# Nanobody mutations at a loop and adjoining strands of Peptidase A2A

The nanobody covered a surface loop and adjoining strands of Peptidase A2A from an Anaerolineae bacterium. All structures and binding effects described here were computed and would need testing in the laboratory.

Target sequence: MTERYPLVGLSLGMVLTEGRFFGPITVRDSVLLLDTGSSLTTIQTQLAIELGLDPHSATEYRAIRTFDGLVRLPVVRVPRVRVLGQQIENLAVACADFSPRLGLDGVLGLNFLQHFDLRINFREKFIELQ

Starting nanobody (VHH, 122 residues): DVQLVESGGGSVQAGGSLRLSCAASGRTLRIDNNAWFRQAPGKEREFVVAIFRKEDYTSYADSVKGRFTISVDNAKDTVYLQMNSLKPEDTAVYYCAAVEDDKRKKEVKVYWGLGTQVTVSS

A model of the two together, with the target as the first chain:
């Protein structure tokens, strides 16, 4: 059965969702921008640190195209990420420093979303993953 | 503070089994998660397994998946690690950990045990 989740953030011009990130021994809930234009899920560097993942010692980096150019970001492997009733284990997640004024903990990208059927209904104001 | 004491370590031949115990006592704390780590000679401490109590989720390191099982006995405040099909590369000091995660303050406190030696011979 597919759960429907309310669309949040439209007044800010965004589709926001809650994500749950599991580190080795900690878990954090987060506010994510849903972004089909991003190839890789990205989170605040501090969030990765709180999860007990060490972005400063990362051995994997990915180049990410942004509107401001190409940026190389450290990548951590998150044991489990749960969003909109779906989950992926060992997800590659880039770490970056977003402005704290935006209230965002990260961006949910295609490396999560492409595994599911995504439905966004703006008229009825719900989102589902199946 | 929470006091953690591991027991059940020892020597065993490859293919054998051991069950580690970690007894927790001390002040009343909210323990959110429990974990086992291990440290082999000359290596850094590495993650083995964690159980997330509220989320009812257990995460195993790939190297032990299918061979090790974590469990918790809340009545005895005891965490167990059942280790089956042991290999020489499992030789290490095993540490239990209790995690108190104050998400409101964004503070994580990890309580470590003293460690118990596990030696797996060929």
């Amino acid at each position: 059965m597919t759960e429907r989740y309310p669309l949040v953030g439209l007044s800010l011009g965004m589709v926001l969702t809650e994500g749950r990130f599991f580190g080795p021994i900690t878990v954090r809930d987060s506010v994510l921008l849903l972004d089909t234009g991003s190839s890789l899920t990205t989170i605040q560097t501090q969030l990765a640190i709180e999860l007990g993942l060490d972005p400063h010692s990362a051995t994997e980096y990915r180049a990410i195209r942004t509107f401001d150019g190409l940026v190389r970001l450290p990548v951590v492997r998150v044991p489990r990420v749960r969003v909109l009733g779906q989950q992926i284990e060992n997800l590659a997640v880039a770490c970056a420093d977003f402005s704290p004024r935006l209230g965002l903990d990260g961006v949910l990208g295609l490396n999560f979303l492409q595994h599911f059927d995504l439905r966004i209904n703006f008229r009825e104001k719900f989102i589902e993953l199946q | 503070d929470v006091q953690l004491v591991e027991s059940g370590g020892g020597s065993v031949q490859a293919g054998g089994s051991l069950r580690l115990s970690c007894a927790a006592s001390g002040r009343t704390l909210r323990i959110d998660n429990n974990a086992w780590f291990r440290q082999a000679p000359g290596k850094e401490r590495e993650f083995v397994v964690a159980i997330f109590r509220k989320e009812d989720y257990t995460s195993y390191a790939d190297s032990v998946k299918g061979r090790f099982t974590i469990s918790v006995d809340n009545a005895k405040d005891t965490v167990y690690l059942q280790m089956n099909s042991l290999k020489p590369e499992d030789t290490a000091v095993y540490y239990c950990a209790a995690v108190e995660d104050d998400k409101r303050k964004k503070e994580v406190k990890v309580y470590w045990g003293l460690g118990t030696q596990v030696t797996v011979s060929s």

Residues were numbered sequentially along each chain, without an antibody numbering scheme. Each mutant was made from, and compared with, the best design so far, called the incumbent.

## 1. E55->Y

The CDR2 mutation E55->Y ranked far worse than the starting design and was discarded. The glutamate had rested against target F22. The tyrosine mutant could not be placed reliably on the target, so its contacts offered no explanation.

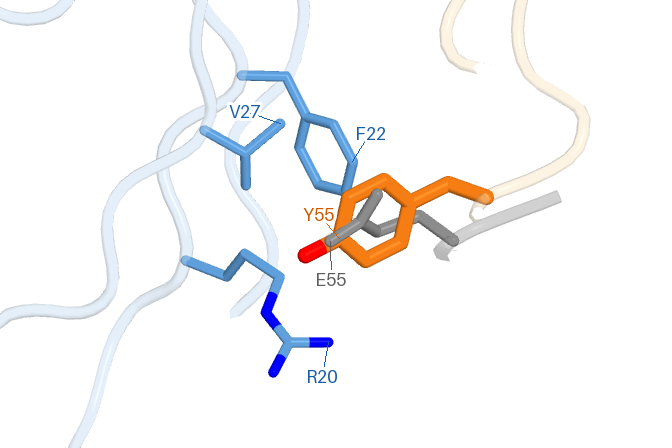
E55->Y with target R20, F22 and V27, showing the old side chain in gray, the new one in orange and target residues in blue. The close-ups each come from a single predicted structure, whose polar contacts are dashed; the description keeps to bonds found in a majority of the models.

## 2. L29->S

In CDR1, L29->S was predicted to strengthen binding, and the mutant became the incumbent. Neither leucine nor the smaller, polar serine touched the target consistently, leaving the gain unexplained by contacts.

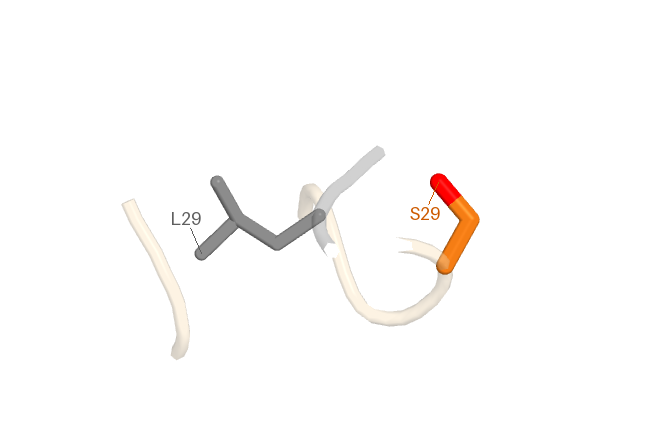
L29->S, with the old binder laid onto the new pose and no target residue near enough to draw.

## 3. S59->V

S59->V in CDR2 was computed to be strongly unfavorable and was dropped. Serine had made no stable contact, whereas valine reached target P79. Elsewhere, binder F52 lost target F22, binder K106 lost target E50, and binder K103 approached the similarly charged target R28. These shifts may have outweighed the new packing.

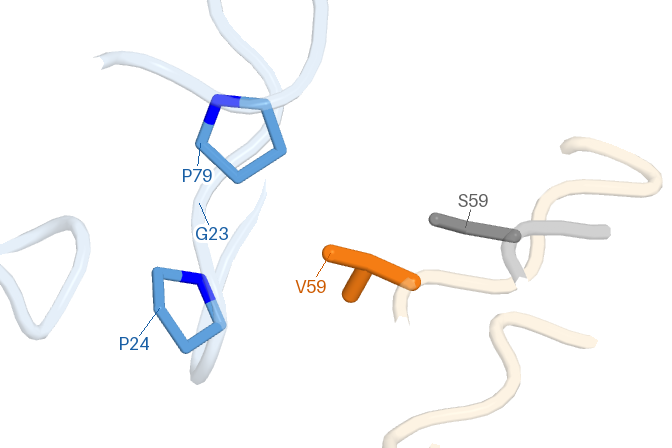
S59->V with target G23, P24 and P79.

## 4. V99->M

The CDR3 mutant V99->M ranked far worse and was set aside. Both side chains lay against target I25. Binder F47 gained contact with that isoleucine, and binder E55 formed salt bridges with target R20 and R82. However, binder F52 and V108 separated from target F22 and T26, respectively, suggesting that the longer methionine disturbed the surrounding fit.

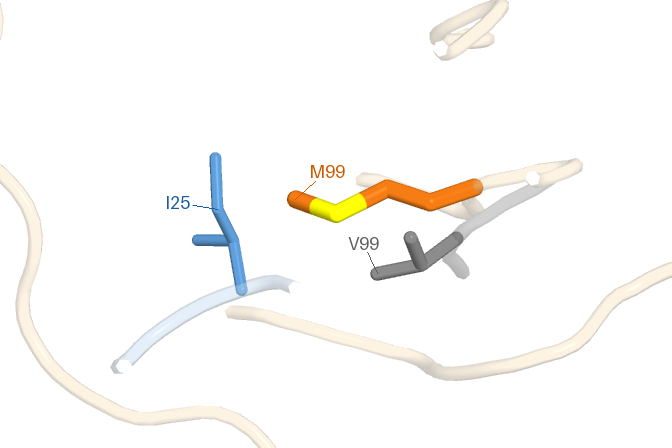
V99->M with target I25.

## 5. F52->I

F52->I in CDR2 was predicted to weaken binding and was not kept. Phenylalanine had covered target F22, I25, T26 and V27, and isoleucine retained all but F22. Losing that aromatic contact probably cost more than was recovered by a new salt bridge from binder E55 to target R20 and packing between binder D101 and target T26.

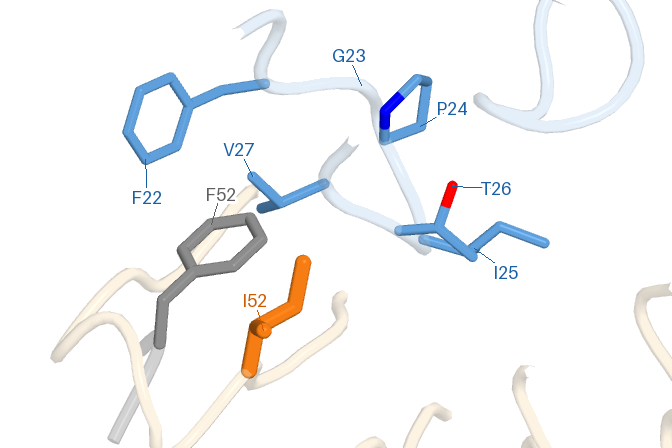
F52->I with target residues F22 through V27.

## 6. F52->Q

At the same position, F52->Q ranked far worse, so phenylalanine stayed. No dependable binding pose emerged. Together with the isoleucine result, this suggested that the largely nonpolar target patch suited an aromatic ring best and a polar amide least.

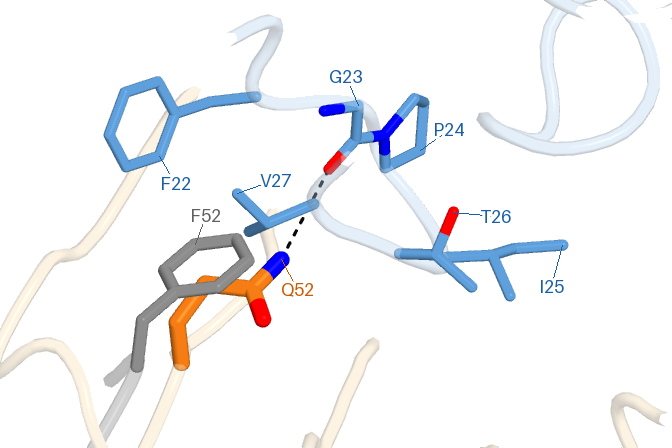
F52->Q with target residues F22 through V27.

## 7. Y57->D

Y57->D in CDR2 was predicted to strengthen binding greatly and was carried forward. Tyrosine had leaned against target F22 and R80. Aspartate kept the F22 contact and formed salt bridges with target R80 and R82, and this pairing of opposite charges probably drove the gain.

Nearby packing also shifted. Binder F37, F47 and E55 gained target P24, P79 and V27, respectively, while binder F52, E55 and K106 lost target I25, F22 and E50.

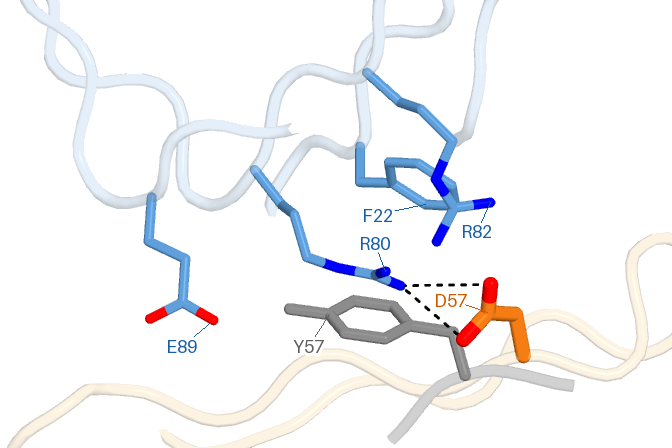
Y57->D with target F22, R80, R82 and E89.

## 8. K105->R

The CDR3 mutation K105->R left the ranking essentially unchanged, and the incumbent stood. Neither basic side chain engaged the target steadily. A hydrogen bond appeared between binder D62 and target N90 without evident benefit.

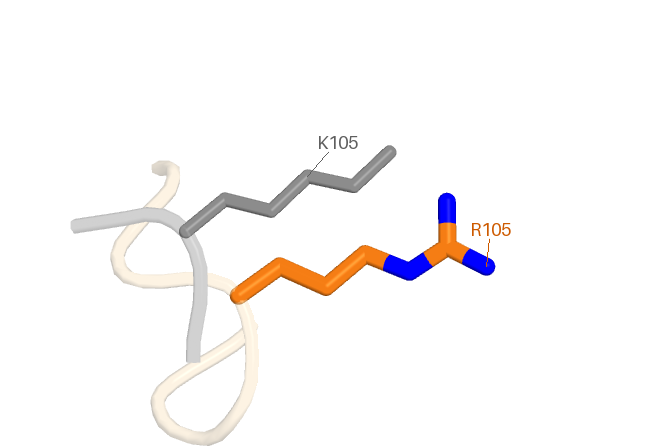
K105->R, with no target residue near enough to draw.

## 9. S59->V

On the incumbent carrying D57, S59->V was computed to be favorable and was retained. In this background serine had hydrogen-bonded to target R80, and valine instead nestled against target F22, P79 and R80. Binder D62 also gained packing and a hydrogen bond with target N90.

Only Y57->D distinguished this design from mutant 3, in which the same mutation had ranked far worse. The aspartate plausibly positioned CDR2 so that valine could fill a nonpolar niche without disrupting other contacts.

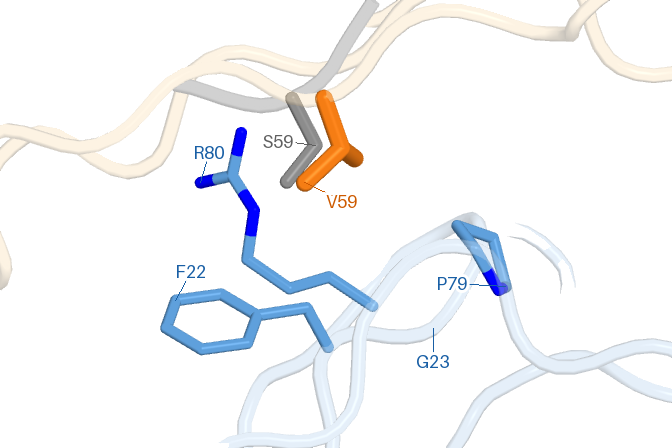
S59->V with target F22, G23, P79 and R80.

## 10. T58->D

T58->D in CDR2 was computed to be roughly neutral and was not adopted. Both residues hydrogen-bonded to target R80 through their backbone, which probably made the side chain unimportant.

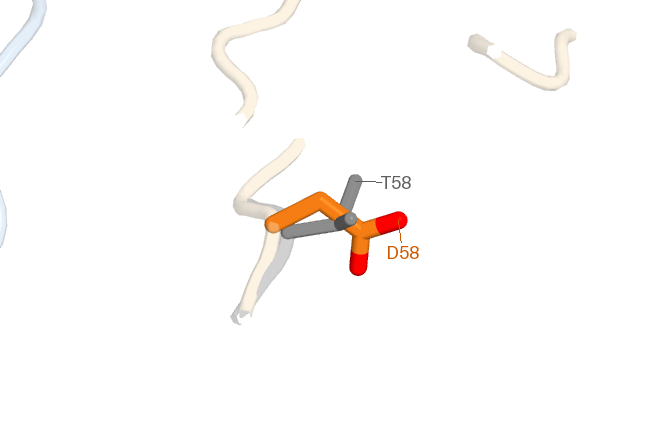
T58->D, with no target residue near enough to draw.

## 11. D57->K

The CDR2 charge reversal D57->K was predicted to weaken binding sharply and was rejected. Lysine still touched target F22, but the salt bridges to target R80 and R82 disappeared, and its positive charge sat close to R80. This supported charge complementarity as the reason aspartate was favored.

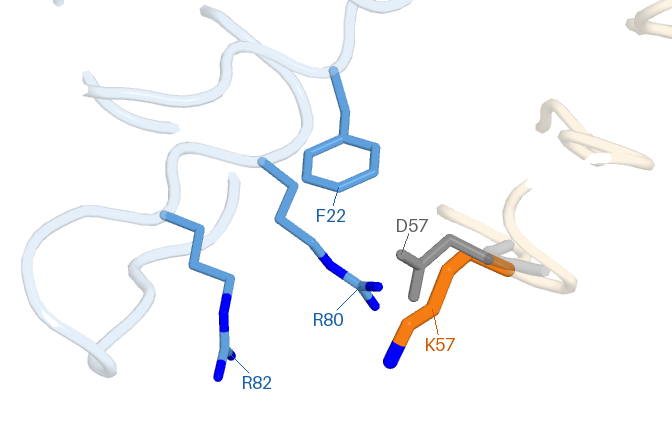
D57->K with target F22, R80 and R82.

## 12. A50->L

With A50->L in CDR2, the design ranked far worse, and alanine was kept. Alanine had only grazed target G23 and P24, whereas leucine pressed against target P24, I25 and T26. Binder N33 and D101 gained hydrogen bonds to target T26, but binder E55 lost target V27 and binder D57 lost target F22. The added bulk may have pushed CDR2 out of its preferred position.

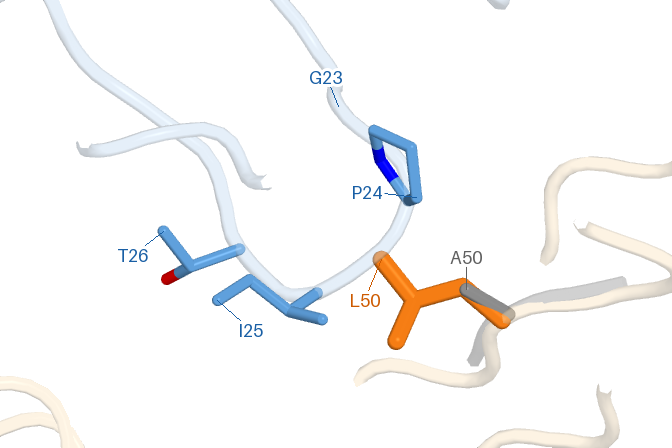
A50->L with target G23, P24, I25 and T26.

## 13. D101->S

D101->S in CDR3 was computed to be highly unfavorable and was discarded. The salt bridge to target R28 gave way to a hydrogen bond, with no other contact changes. A neutral hydroxyl apparently could not replace a negative charge beside this arginine.

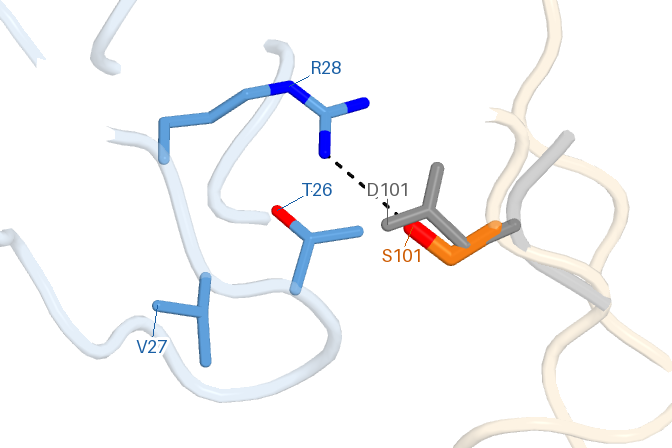
D101->S with target T26, V27 and R28.

## 14. T58->E

The CDR2 mutant T58->E ranked about level with the incumbent and did not replace it. The backbone hydrogen bond to target R80 persisted, and glutamate, like aspartate before it, found no salt bridge from this position.

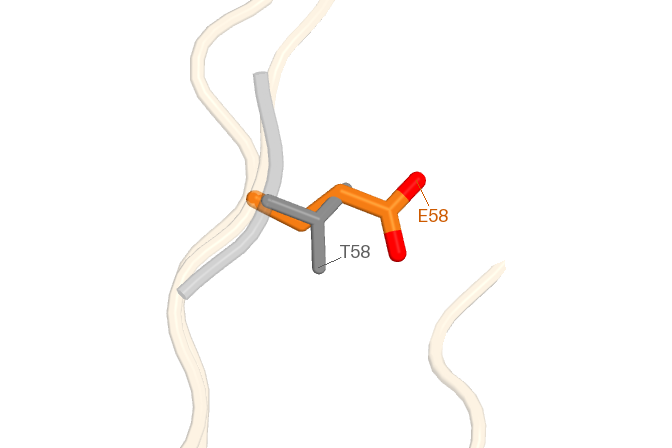
T58->E, with no target residue near enough to draw.

## 15. K103->R

In CDR3, K103->R was predicted to leave binding about the same and was not retained. Arginine added a hydrogen bond to the backbone of target V27 but, like lysine, held a positive charge near target R28. The persisting repulsion may have limited any benefit.

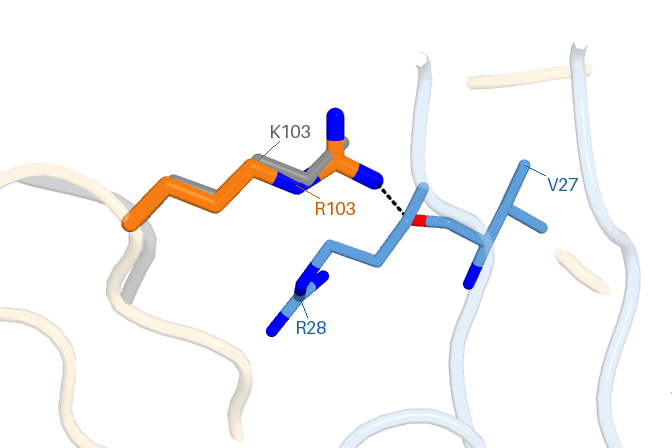
K103->R with target V27 and R28.

## Final design and target preferences

The best design was mutant 9, which combined L29->S, Y57->D and S59->V and ranked far better than the start.

Final sequence: DVQLVESGGGSVQAGGSLRLSCAASGRTSRIDNNAWFRQAPGKEREFVVAIFRKEDDTVYADSVKGRFTISVDNAKDTVYLQMNSLKPEDTAVYYCAAVEDDKRKKEVKVYWGLGTQVTVSS

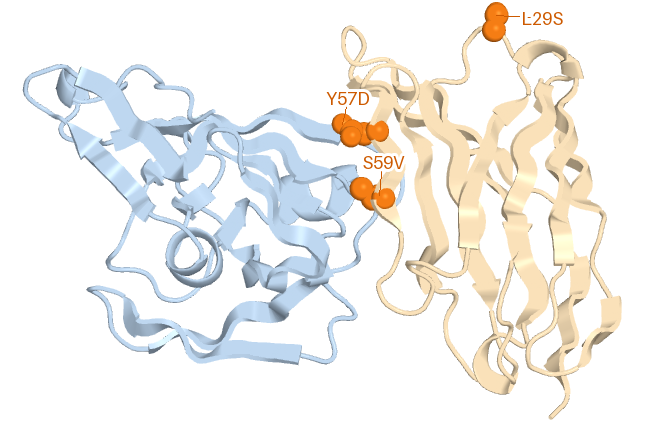
The final complex, with the target in pale blue, the binder in pale orange and side chains that differ from the start as orange spheres.

The predictions favored acidic side chains that directly met the target's arginines: binder D57 at R80 and R82, and binder D101 at R28. Acids at binder position 58, which bound through its backbone, added nothing.

Around the target loop, they favored closely fitted nonpolar binder residues: aromatic F52, small A50, compact V99 and, once D57 was present, V59. Framework F37 and F47 together covered target P24, I25 and P79, while binder N33, D62 and K65 made polar contacts with the target's I25 backbone, N90 and E89, respectively. These supporting positions were not varied. Serine was preferred to leucine at binder position 29 for reasons that remained unclear.

The binder changes to avoid, according to the predictions, were a positive charge at 57, loss of the acid at 101, loss of the ring at 52, tyrosine at 55, and added bulk at 50 or 99, even when that bulk brought new contacts.